# Shaping a minibinder against bacterial dihydrofolate reductase

A phenylalanine ring stands out on one helix of our target, bacterial dihydrofolate reductase, amid nonpolar side chains bordered by lysines and arginines. Facing it is a helical minibinder of 66 residues. All structures and outcomes here are computed predictions, untested by experiment.

Target: MNSLPLVLVVAVAENGVIGRDQQLPWRIPGDMKHFKAVTMGKPMVMGRKNYDSIGRPLPGRTSIVLTRNTNWRAEGVLVAHSLDEALKLANEDARKTGAKEIAVIGGTALFEETLPIAAKIELTEVHAKPEGDVYFPKYDRSAFRETRREGPMQSEKDDHAFSVVTLERKP

Starting binder: PSFYSLDVRFFYVFLLDMKTPEQVREVYKEFVEMIKKKKSPHFEKYKKQMKEIAKEFIKEIEEAEQ

Predicted structure:
Amino acid sequence: MNSLPLVLVVAVAENGVIGRDQQLPWRIPGDMKHFKAVTMGKPMVMGRKNYDSIGRPLPGRTSIVLTRNTNWRAEGVLVAHSLDEALKLANEDARKTGAKEIAVIGGTALFEETLPIAAKIELTEVHAKPEGDVYFPKYDRSAFRETRREGPMQSEKDDHAFSVVTLERKP
Amino acid sequence: PSFYSLDVRFFYVFLLDMKTPEQVREVYKEFVEMIKKKKSPHFEKYKKQMKEIAKEFIKEIEEAEQ
């Protein structure tokens, strides 16, 4: 049985920032609607710090949390202690739900581990250079083909303009 | 440092599925409790931001019912 494709889901600023410890990097409701749309119905693999920032499982998307802490647990969460274990759990979950992709939503260490094998990146380009101390990893963007782009767009409540971009790994 | 990485954008994602003002208020209360337990130095800032987001959602729900 082959593993389902991994789809990284991330918003990245022009300077590479994806977050700021102890402060929010931006508020963009339009990107949050996009995040929901691309993750709904899919198993979501994430690091423990990333889960802590969410606070509880998001409805309609199985939360799979990767951590080295063998004693860590949270209600409604599947826990994995290696990427291989997380992907096994994600594929088992998708078999039950009918999902066709596995979402990877961060943080930086998990993105670094999964970028070499990612089939797709659902990238939100945030058109700003905010202060931050959490960055998306360096990667070979030429290994991916841009198959969709929407934007720039900005509603009244978005802090910044943004574009939603689909990058698919080349054969 | 990891205890301070609450991301208010996910509060917004939870609210996208709420259909009544009561549901929005309940989720707001749950998130306030979560950030209080984390003892973030940004608690008051995050609480205020979430309160404004919740108020916006309630207004939109009530306007849509007219």

Each round makes replacements in the parent, the best design so far, and only improvements carry forward. Residues belong to the binder unless labelled as the target's.

## Round 1: L16V

L16, in helix 1, rests against target K33 and K36. The prediction is that L16V probably impairs binding. The variant cannot be placed reliably, but valine may be too short to reach the nonpolar stems of these lysines.

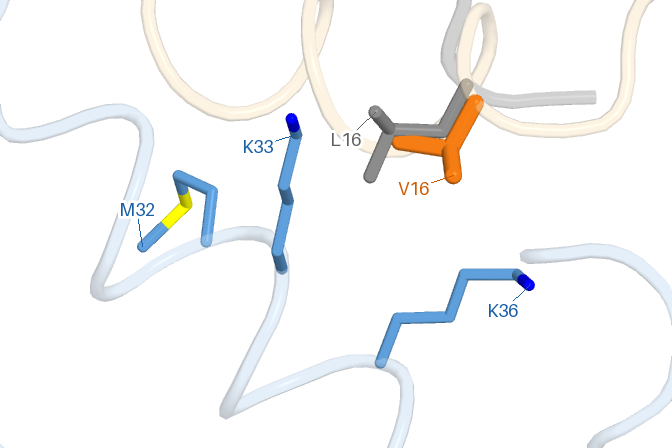
L16V near target M32, K33 and K36, with the old side chain gray, the new one orange and target residues blue. The close-ups each come from a single predicted structure, whose polar contacts are dashed; only those that persist from model to model count as bonds in the text.

## Round 2: R9Y

R9, in helix 1, lies against target M32. Computationally, the binder carrying R9Y binds more favorably and becomes the parent. Y9 touches target L24, M32 and F35, a nonpolar patch that plausibly suits a ring better than a charge.

The binder also shifts: S2 and Y4 gain backbone hydrogen bonds with target W26 and L24, respectively, while D7 loses its own with target S53.

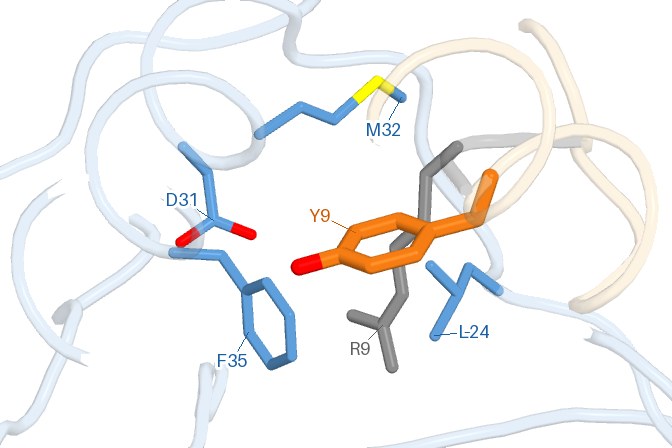
R9Y beside target L24, D31, M32 and F35.

## Round 3: F3Y

F3, in the opening loop, contacts target R20, Q23 and P25. F3Y seems to leave predicted affinity intact, so the parent stays. Tyrosine keeps those contacts and adds a hydrogen bond to target R20, perhaps merely replacing one with water.

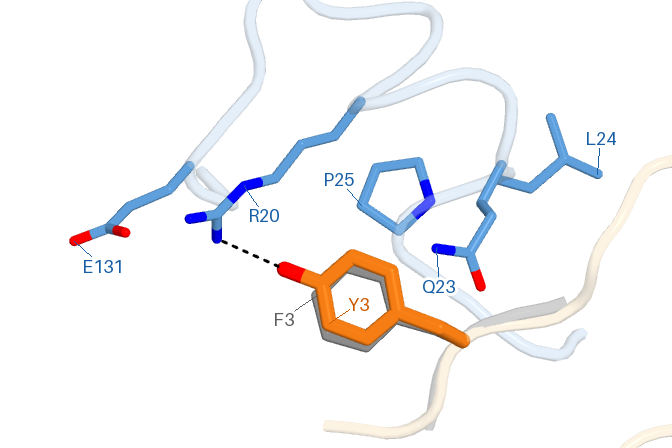
F3Y near target R20, Q23, P25 and E131.

## Round 4: F14D

F14, in helix 1, nestles against target R56, L58 and P59. In modelled binding, F14D versus the parent gives the parent a large advantage. No dependable pose emerges; aspartate probably removes nonpolar surface while introducing a charge that is costly to bury.

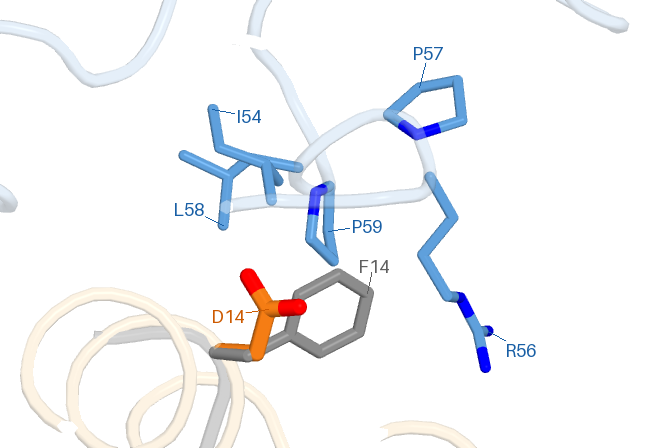
F14D overlaid on the parent's pose, near target R56, L58 and P59.

## Round 5: L16S

L16 touches target K33 and K36, and its backbone hydrogen-bonds to the latter. L16S is expected to impair binding severely. Serine retains only the backbone bond, and V13 loses contact with target M32. As with valine, the likely problem is too little nonpolar reach.

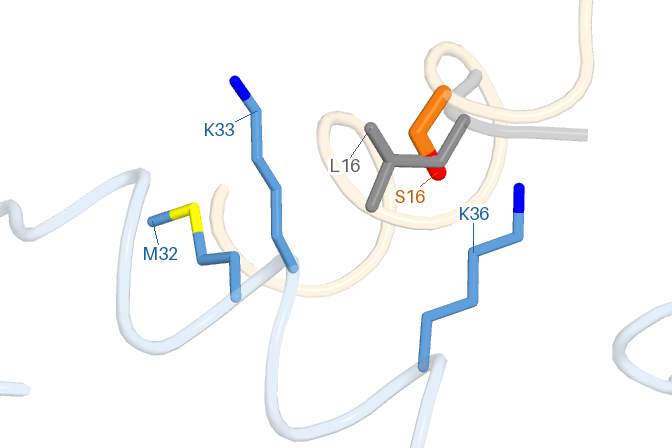
L16S beside target M32, K33 and K36.

## Round 6: Y4R

Loop residue Y4 pairs its backbone with target L24, hydrogen-bonds to target R27 and leans on target R27 and M32. Computationally, the Y4R variant binds far less favorably than the parent. Arginine only grazes target Q22, Q23 and L24, and S2 loses its backbone bond with target W26. The ring may hold this loop in register.

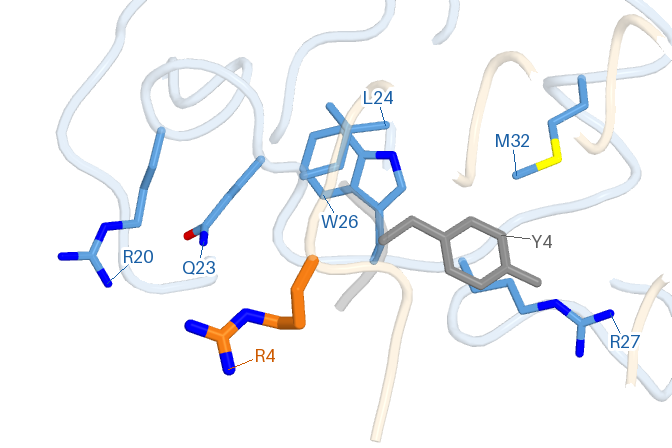
Y4R near target Q23, L24, W26, R27 and M32.

## Round 7: L6T+D17R

In helix 1, L6 touches target L24, while D17 forms salt bridges with target K36 and R61 and contacts target P59. L6T+D17R seems to diminish predicted affinity sharply. The pose is uncertain. Repulsion between positive charges could contribute, as could losing leucine, but the effects cannot be separated.

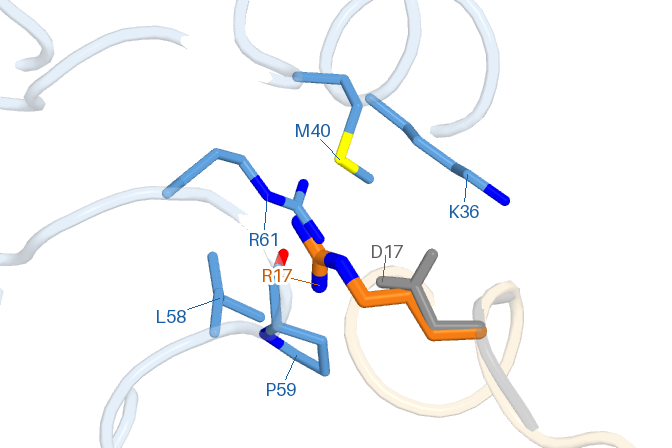
D17R overlaid on the parent's pose, near target K36, P59 and R61.

## Round 8: L6R+F14V

L6 meets target L24, and F14 covers target R56, L58 and P59. Set against L6R+F14V, the parent has the advantage in computed binding. R6 lies against target S53 instead, V14 misses target P59, and S2 loses its bond with target W26. Either replacement could weaken the nonpolar fit.

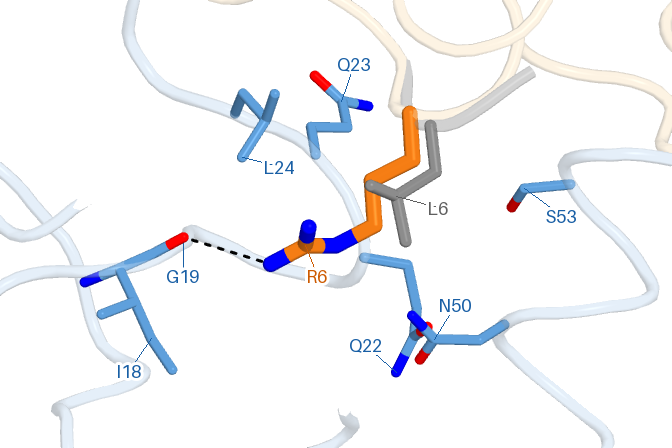
L6R near target Q22, L24 and S53.

## Round 9: E30Q+F31L

In helix 2, E30 forms a salt bridge with target R56, and F31 touches target I54. E30Q+F31L is predicted to impair binding greatly. Neutralizing the glutamate is a possible cause, but without a trustworthy pose or separate replacements, neither change can be blamed.

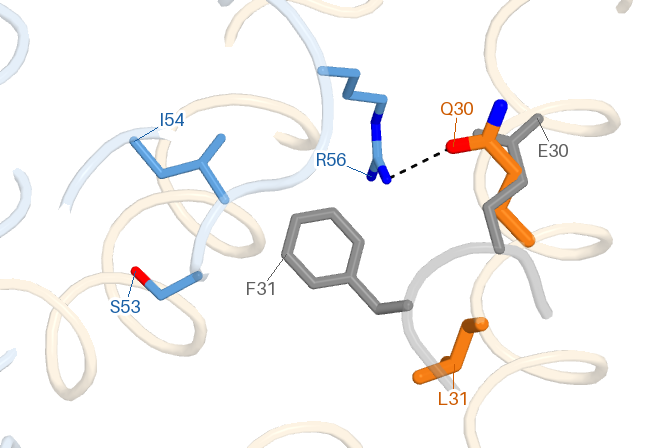
E30Q+F31L beside target S53, I54 and R56.

## Round 10: L6T+V13L

L6 contacts target L24; V13, midway along helix 1, sits among target M32, F35 and L58. Computationally, the binder carrying L6T+V13L compares very unfavorably with the parent. T6 hydrogen-bonds to target S53 and L13 keeps valine's partners, but F10 loses target F35. Crowding at position 13 or lost nonpolar contact at position 6 might be responsible.

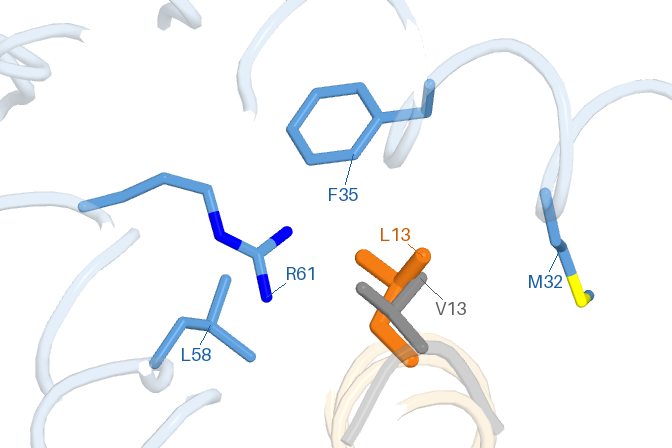
V13L among target M32, F35 and L58.

## Round 11: D17S

D17 pairs with the charges of target K36 and R61 and touches target P59. D17S seems to preserve modelled affinity and is not adopted. Serine keeps only the proline contact, suggesting that the salt bridges contribute little overall, perhaps because water competes for them.

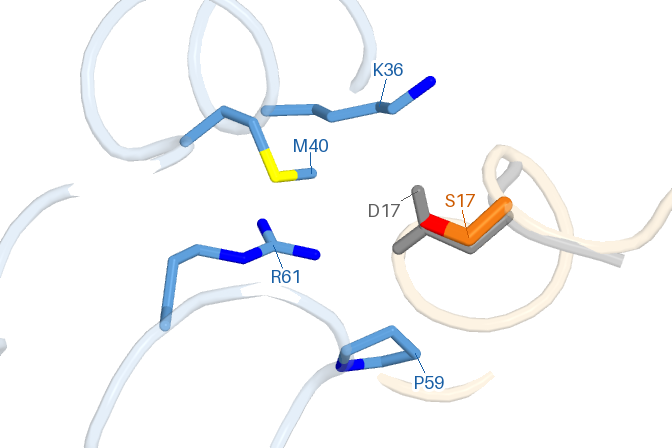
D17S near target K36, P59 and R61.

## Round 12: F3Y+F31T

F3 lies along target R20, Q23 and P25, and F31 against target I54. In predicted binding, the advantage goes to F3Y+F31T, which becomes the parent. Y3 hydrogen-bonds to target R20 and T31 to target R56, while M34 trades target I54 for target G55. Since F3Y alone ties, the gain likely comes from threonine's polar contact or from the combination.

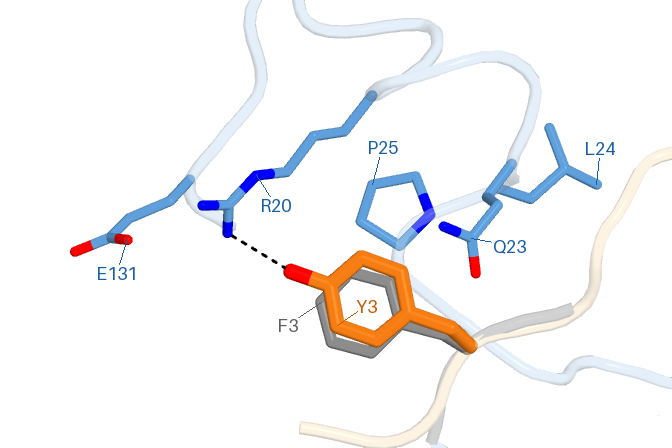
F3Y beside target R20, Q23, P25 and E131.

## Round 13: D7N

D7, early in helix 1, touches target S53. By prediction, D7N probably weakens binding. Asparagine adds a hydrogen bond to the backbone of target S53, and polar contacts appear elsewhere, but Y4 loses target M32. That loss, or the missing negative charge, may outweigh the additions.

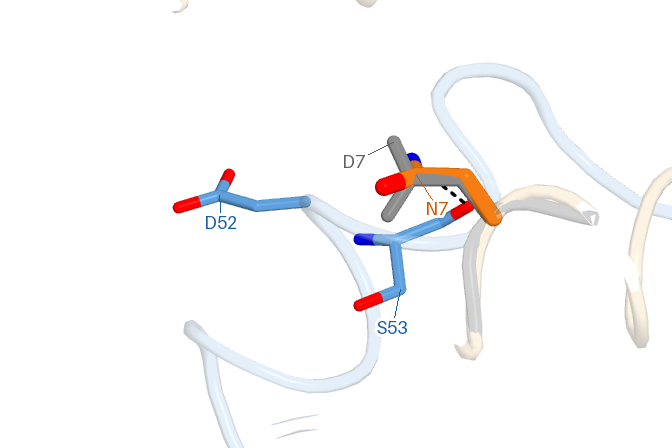
D7N beside target D52 and S53.

## Round 14: V27F

V27, in helix 2, only brushes target R56. Computationally, the V27F variant binds less favorably than the parent. The ring settles against that arginine, but helix 1 contacts rearrange: F10 gains target L58 as V13 loses it, and D17 leaves target P59. The added bulk may disturb the existing fit.

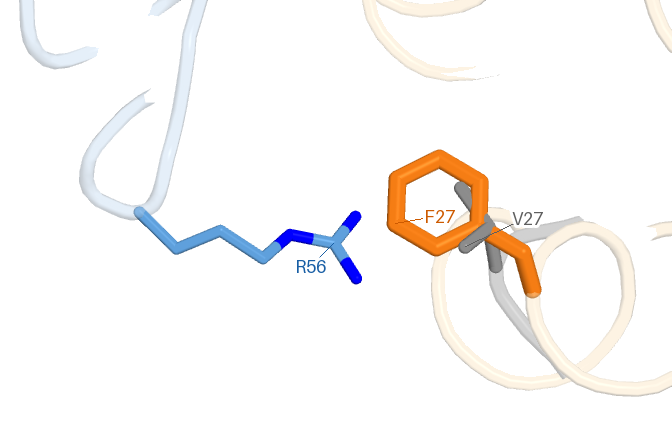
V27F beside target R56.

## Round 15: V8L

V8, in helix 1, makes no lasting contact with the target. V8L seems to enhance predicted affinity, and the variant becomes the parent. Leucine makes no consistent contact either, so the interface does not explain the gain. Its greater preference for helices might steady this segment.

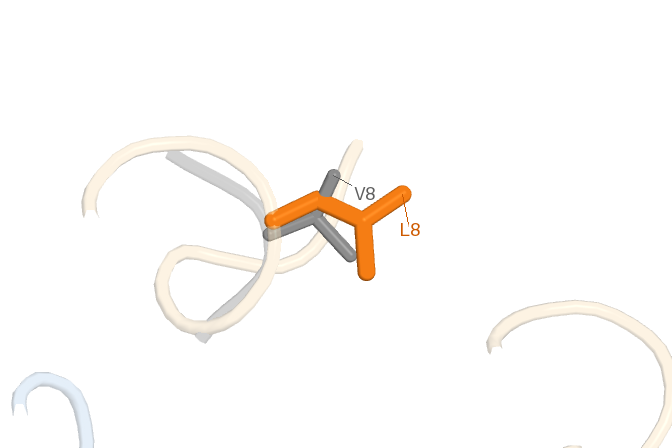
V8L, with no target residue near enough to draw.

## Round 16: Y3H+V13M

Y3 now hydrogen-bonds to the backbone of target E131 and touches target R20, Q23 and P25; V13 meets target M32, F35 and L58. Against Y3H+V13M, the parent holds a wide lead in computed binding. H3 keeps only target R20 and P25. M13 additionally reaches target K36, while Y9 and F10 both lose target F35. This echoes round 10 and suggests crowding, although histidine may share responsibility.

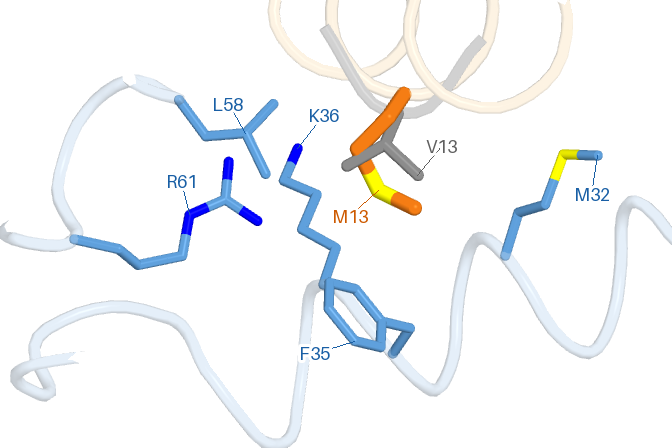
V13M among target M32, F35, K36 and L58.

## Round 17: D7E

D7 scarcely reaches target S53 in this parent. D7E is expected to make little difference to binding and is not kept. The longer glutamate rests against that serine. Taken with D7N, this hints that charge matters more here than length.

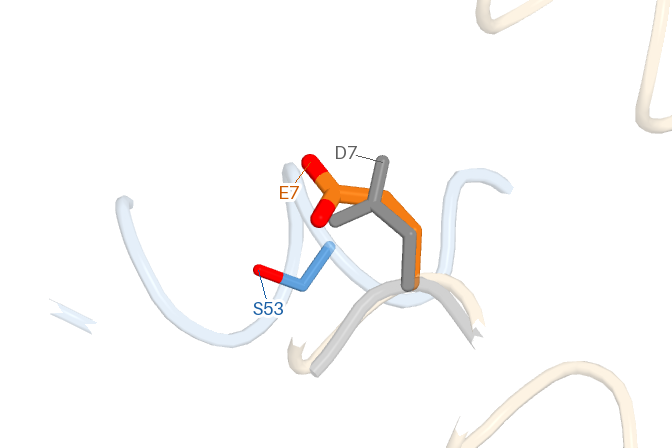
D7E beside target S53.

## Round 18: V27F

V27 still just skims target R56, now in a parent containing L8. Computationally, the binder carrying V27F compares unfavorably with this parent. The ring again meets the arginine and F14 gains target I54, but V13 loses target M32. Both attempts cost V13 a contact, supporting the idea that bulk here unsettles helix 1.

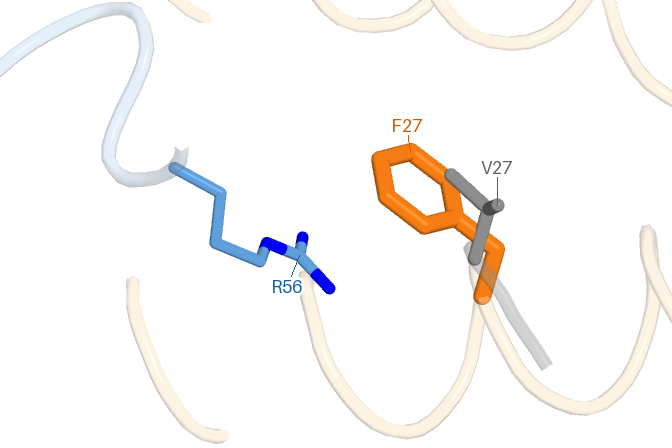
V27F next to target R56.

## The resulting design

The best design comes from round 15 and carries F3Y+V8L+R9Y+F31T. Its predicted binding is far better than that of the starting binder, and its interface is modelled with confidence.

Final binder: PSYYSLDLYFFYVFLLDMKTPEQVREVYKETVEMIKKKKSPHFEKYKKQMKEIAKEFIKEIEEAEQ

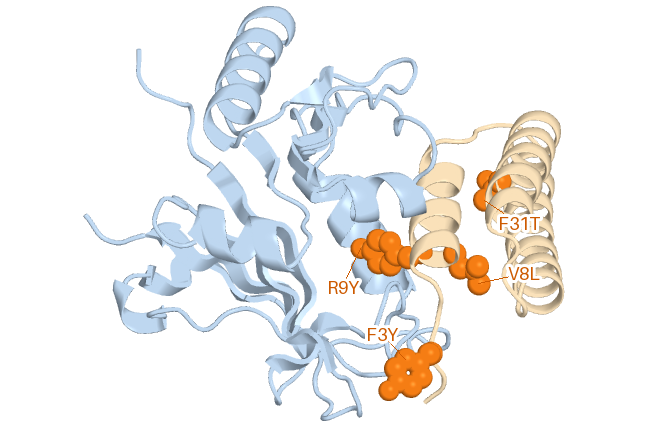
The final complex, with the target pale blue, the binder pale orange and side chains that differ from the start as orange spheres.

## What this target wants

The predictions favor a largely nonpolar helix face across target L24, M32, F35 and L58. In the best design, Y9, F10 and a compact V13 share target F35. Position 14 favors an aromatic ring against target R56, L58 and P59, and position 16 a leucine along target K33 and K36.

Around this core, the predictions favor tyrosine at position 4, whose backbone pairs with target L24, an acidic residue at 7 and leucine at 8. Position 3 accepts phenylalanine or tyrosine. Threonine at 31, favorable alongside Y3, joins E30 in offering target R56 polar partners, while position 17 tolerates serine in place of its salt-bridging aspartate.

They disfavor shortening L16, putting aspartate at 14, arginine at 4 or asparagine at 7, and adding a bulky ring at 27. Larger residues at 13, polar residues at 6, arginine at 17 and neutralizing E30 also look risky, although that evidence comes only from paired replacements. An extra hydrogen bond or contact does not by itself improve predicted binding, particularly when existing nonpolar contacts are lost.